Minibinder edits against a DUF1330 domain-containing protein

The target was a DUF1330 domain-containing protein from Alphaproteobacteria.

Target sequence: MKLKALVTALLMSVVGTASLAEKAKSFVVLDILPLKDGATLEQAYDYFKGVEPIFAKYDFHRSDAALEVLSIPRGPVTTDVVNLWATDNPQAAFDGIFADKDYLENHVPLRDSIFDLQAATIIVTKRGDTITTPTGKVTHP

Starting binder sequence: MELSEIERIIDKADLKNLMIDLYIMFQAFMLMNDSEEERKEGEEKYREAVKALKEIKRERKRKRR

The predicted pose of the binder on its target:
């Protein structure tokens, strides 16, 4: 089997999950994407608008319009745009997205031209009503 | 998606960014799978994919020279 065929098989791996009824999504993925030199916020917004319907096919829904960064009073993170994506299954979402032909052929090259992915930060979070610790549960406000 | 289409995508890809995409998939897999058997399988698949991408990168360097 050629190396490209092996990579293809691994990228196309899918772990099925039961479809969930419509309700609040359990996970929020934060996208912190610095722009490349010469790229603009308008290009970033156009990219997000273009991929939104593709990502929605995989239960990966934009929670808000792209959030414009006004200030970063503290911390080492530098970014111009923050996105929030909501999903019930980040594994199934990423497996679908990163195997989607339209995304890979038509949008990934655009993404790579606009954003400095090597400096990006992507954070997968779970909506936290209650956190279980070794000493019990801690409820978030 | 057919093998020929995927090969074309990989040939044009920024391999460093493709490695990031693969890592994101792997981390989501590990987050969502608790069984030791599933986690070992996922780690092996990820390791094999990373090895394949690095070999493709080396092949591209050799051909350019």

Every structure and every effect on binding described here was computed rather than measured.

The first candidate, I10L, was predicted to improve affinity over the starting design. In the binder's first helix, I10 had rested against target K4 and V7, whereas the leucine made no lasting contact, so the contacts did not explain the gain. This candidate became the reference, the design on which new edits were made and against which they were compared.

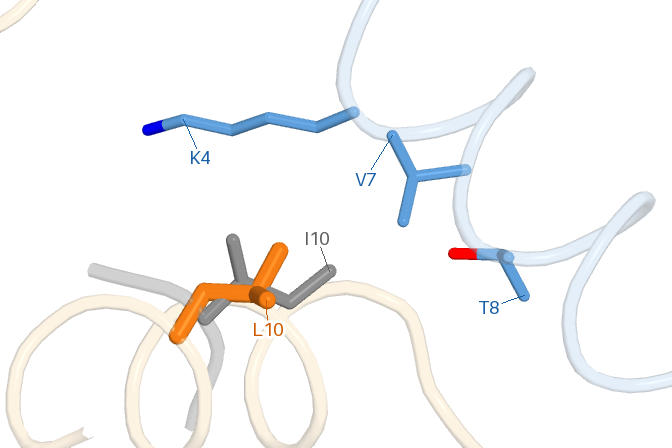
Binder edit I10L beside target K4, V7 and T8, with the old side chain gray, the new one orange and target residues blue. In every panel, a dashed line is a polar contact in that particular model; the description keeps to bonds found in a majority of the models.

E7S/D21H probably impaired binding severely, and the candidate could not be placed on the target with confidence. Binder E7 had made no stable contact, but D21, in the second helix, had lain against target F98 and formed a salt bridge with R111. Histidine lacks the negative charge for that pairing, a likely cause, although neither edit was tried alone. The reference stayed.

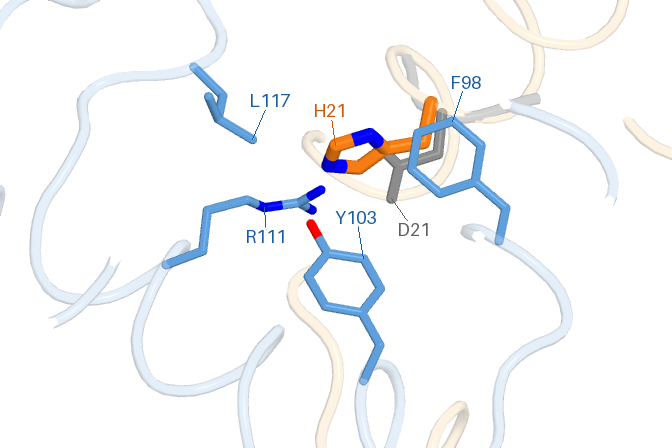
Binder edit D21H, laid onto the earlier design's pose, with target F98, Y103, R111 and L117.

Modelling put N17M/I24M far below the reference, again without a reliable binding mode. Binder N17 had hydrogen bonded to target D112 and Q118 and touched L117, while I24, further along the second helix, had sat against F94 and F98. Methionine could not reproduce the amide's hydrogen bonds and is more flexible than isoleucine, so either edit could have been responsible. Both were dropped.

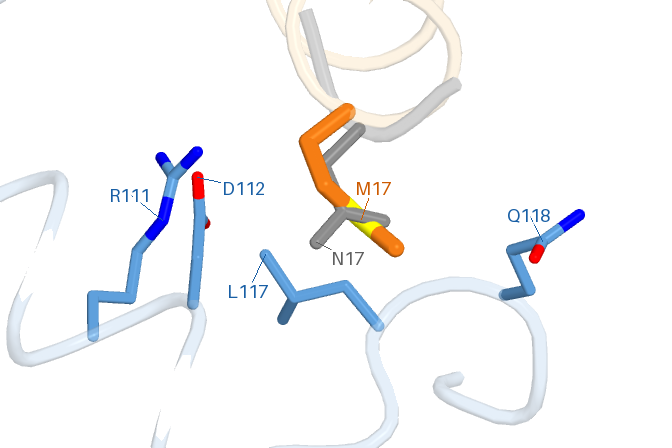
Binder edit N17M with target R111, D112, L117 and Q118.

A13L/K45R was an affinity-enhancing change in the predicted complex. Neither original residue had held a steady contact. Binder L13, in the loop after the first helix, now reached a hydrophobic patch of target L104, V108 and P109, and R45, in the third helix, met A9 and formed a salt bridge with D95. These additions apparently outweighed the loss of contacts from binder K12 to target P109 and binder D14 to target D112, as well as binder E5 approaching the like-charged target E105. The pair entered the reference.

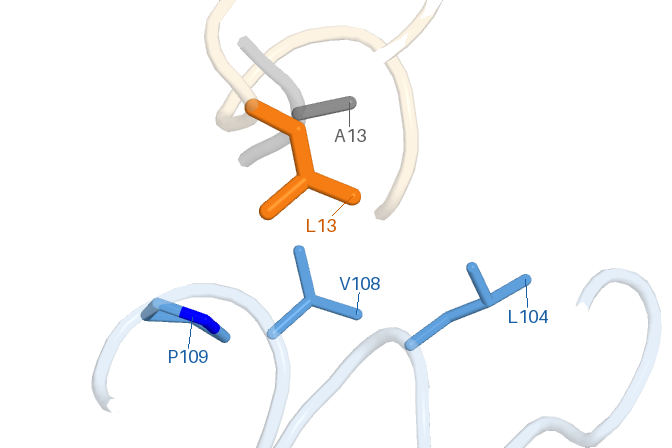
Binder edit A13L with target L104, V108 and P109.

The M25K candidate was predicted to bind less tightly than the reference and was set aside. Binder M25, in the second helix, had packed against target L10, F94, D95 and F98. Lysine kept all of these except L10, but brought a charge next to aromatic rings, a setting that probably suited neutral methionine better.

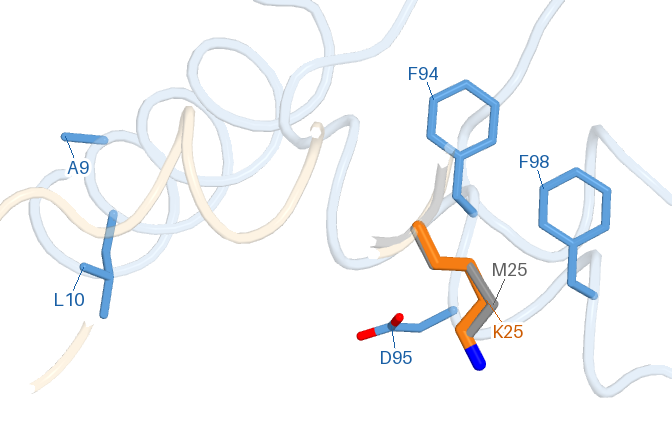
Binder edit M25K with target A9, L10, F94, D95 and F98.

With D14A/N17D, the target was expected to be held far more weakly, and no dependable pose emerged. Binder D14, in a loop, had only grazed target D112, whereas N17 had hydrogen bonded to both D112 and Q118. Aspartate at 17 would lose the amide's donor group and face a like charge on D112. That was a plausible cause, though D14A may have contributed, and neither edit was kept.

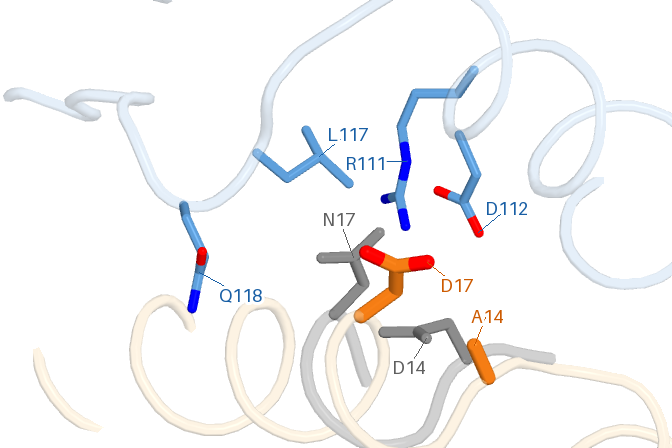
Binder edits N17D and D14A with target R111, D112, L117 and Q118.

Predicted affinity for I20L/M25K fell relative to the reference, which was retained. Leucine at binder position 20 kept the isoleucine's packing on target L117 and Q118. Binder K25 now hydrogen bonded to the backbone of target L10 and paired with D95, while binder K16 and I24 gained contacts with target Q118 and I122, respectively. Since M25K had also lost ground alone, the lysine was the likelier cause, its polar bonds perhaps failing to repay the cost of partly burying a charge.

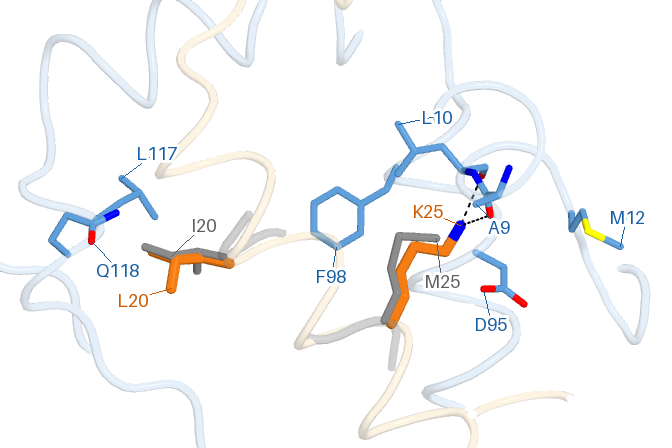
Binder edits M25K and I20L with target A9, L10, M12, D95, F98, L117 and Q118.

R45N probably weakened binding and was not adopted. The shorter, neutral asparagine gave up the arginine's contact with target A9 and its salt bridge with D95. Binder M25 also lost touch with D95, and binder R8 came near the like-charged target K101. This single edit suggested that a long, positive side chain at 45 was useful, without settling how much of the earlier gain belonged to L13.

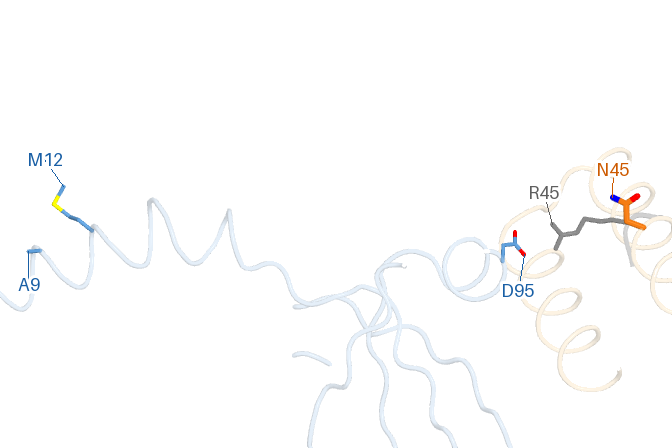
Binder edit R45N with target A9, M12 and D95.

The calculation placed M25K/E43R below the reference, so it too was left behind. Binder position 43, in the third helix, stayed clear of the target with either residue. Binder K25 again bonded to the backbone of target L10 and paired with D95, while binder R45 lost its own bridge to D95. The lysine may have taken over an existing partner at the expense of the methionine's nonpolar fit.

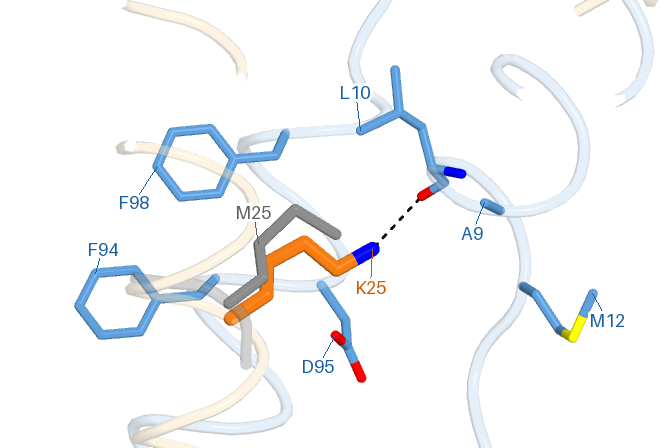
Binder edit M25K with target A9, L10, M12, F94, D95 and F98.

For the modelled complex, E2S/I6R raised affinity, and it became the reference. Binder position 2 made no sustained contact before or after. In the first helix, I6 had leaned on target V7, whereas R6 only brushed F98, A99 and L104. The pose shifted, and binder E5 was no longer close to target E105. Relief of that repulsion may have helped, but the gain could not be assigned to either edit.

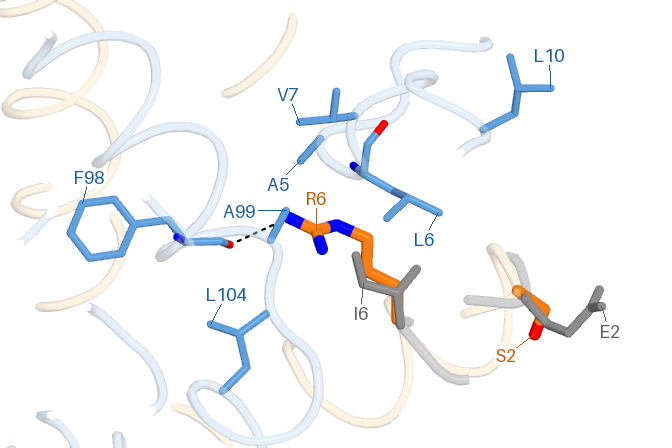
Binder edits I6R and E2S with target A5, L6, V7, L10, F98, A99 and L104.

The R6Y candidate was predicted to bind about as tightly as the reference, which kept its arginine. The tyrosine settled against target L104 in place of the arginine's glancing contacts, and the pose moved again. A positive charge at binder position 6 therefore seemed dispensable.

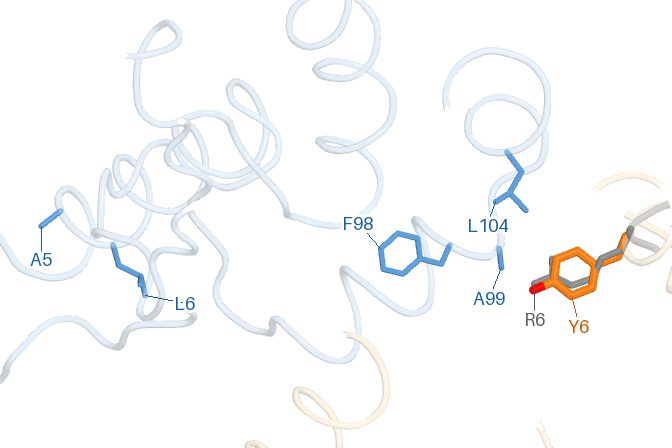
Binder edit R6Y with target A5, L6, F98, A99 and L104.

Had I20Y been adopted, the predicted hold on the target would have been much weaker. Tyrosine gained a hydrogen bond to target Q118 but lost the isoleucine's packing on L117. The pose shifted, and the backbone hydrogen bond between binder K16 and target Q118 disappeared. The ring was probably too bulky for a site that had accommodated a compact aliphatic side chain.

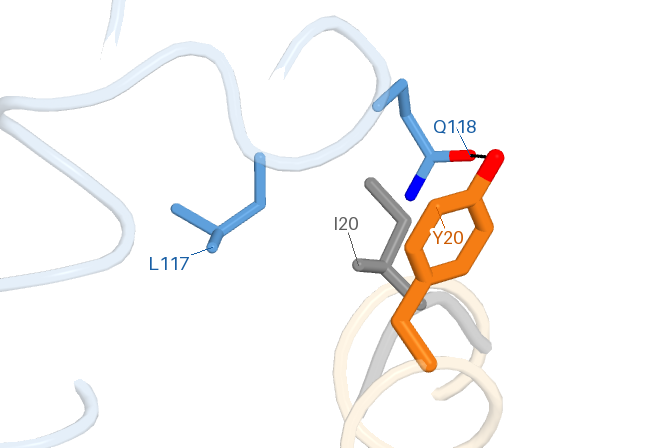
Binder edit I20Y with target L117 and Q118.

Computed affinity for E5N/L31F dropped sharply from the reference, and the pair was discarded. Binder E5 had lain against target K101 and formed a salt bridge with it, both of which asparagine lost. Near the end of the second helix, binder F31 kept the leucine's contact with target V124 and added P90. The lost charge pair was the more visible explanation, though a poor fit of the larger ring could not be excluded.

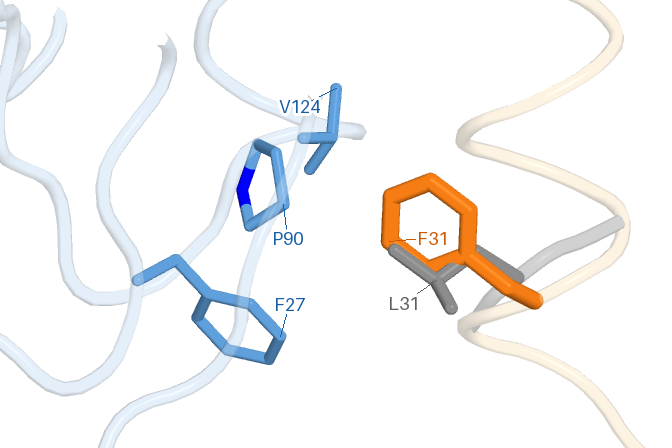
Binder edit L31F with target F27, P90 and V124.

M1I/I9V probably did substantial harm to binding and was not carried forward. Binder residue 1 still touched target K101, but the shorter V9, in the first helix, lost K101 while keeping L104 and E105. The pose moved, and binder K16 lost its backbone hydrogen bond to target Q118. Looser packing at 9 may have unsettled the interface, although the edits were not separated.

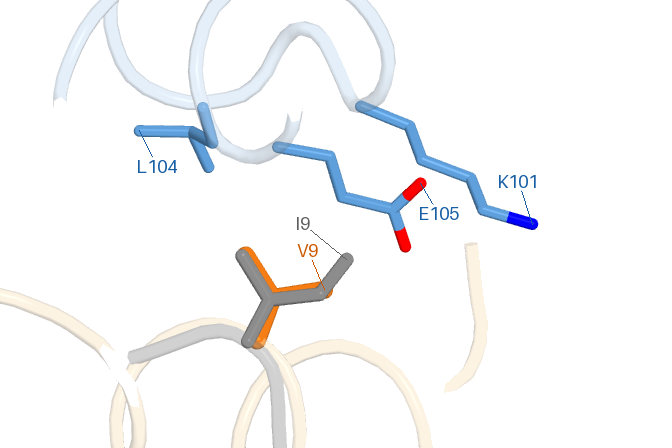
Binder edit I9V with target K101, L104 and E105.

I20L/L53I came out roughly level with the reference in the prediction, and the reference stood. Binder L20 again preserved the packing on target L117 and Q118, and position 53, in the third helix, had no persistent contact either way. This fitted the view that leucine was tolerated at 20 and that M25K had driven the loss in I20L/M25K.

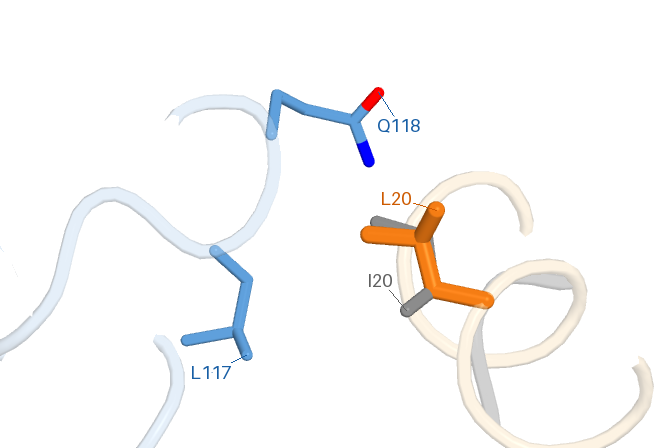
Binder edit I20L with target L117 and Q118.

L10N/E48R was an essentially affinity-neutral change in the model and was not taken up. Binder L10 had only skimmed target L104, and asparagine made no steady contact. Binder position 48 stayed off the target, while binder M1 gained a contact with target A99. Both edited positions appeared peripheral in this pose.

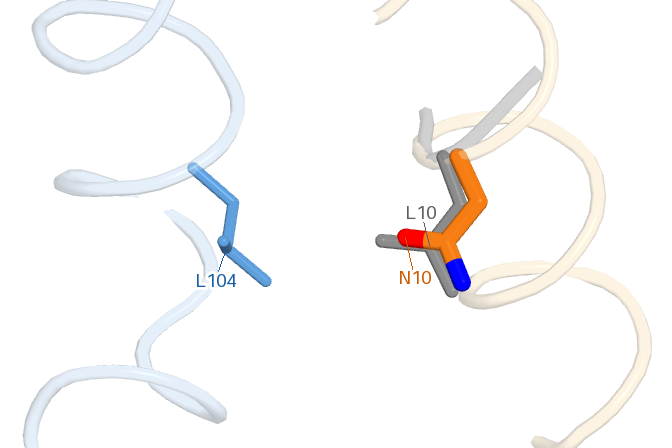
Binder edit L10N with target L104.

The best design overall carried E2S/I6R/I10L/A13L/K45R. It had a confidently modelled interface and was predicted to bind far better than the starting design.

Final binder sequence: MSLSERERILDKLDLKNLMIDLYIMFQAFMLMNDSEEERKEGEERYREAVKALKEIKRERKRKRR

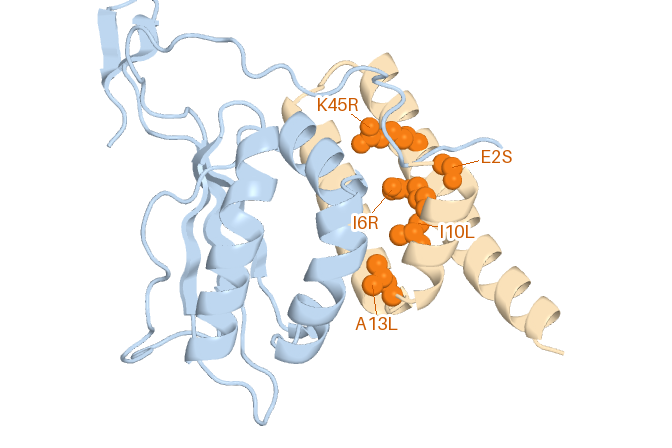
The whole final complex, with the target pale blue, the binder pale orange and side chains that differ from the start as orange spheres.

The predictions favored a binder whose second helix laid nonpolar side chains along the target. Position 20 suited isoleucine or leucine against target L117 and Q118, and binder I24 and M25 covered target F94 and F98. Binder A28, F29, L31 and M32 extended this surface over target F27, P90, Q91 and V124, although their individual contributions were not isolated. On the other side, the favored design had I9 against target K101, L104 and E105, and L13 against V108 and P109.

Around that packing, the predictions favored matched polar partners: an amide at binder 17 for target D112 and Q118, acids at 21 and 5 for target R111 and K101, and arginine at 45 for target D95. Support for 5, 17 and 21 came from paired edits and was less direct. Binder R8 also paired with target E105, and binder N33 hydrogen bonded to target Q91, but neither was edited.

Binder positions 6, 10, 48 and 53 appeared more forgiving. The predictions argued against lysine at 25, tyrosine at 20 and asparagine at 45 and, more tentatively, against shortening I9 or replacing E5, N17 or D21. New hydrogen bonds or salt bridges at 20 and 25 did not make up for replacing the nonpolar side chains there.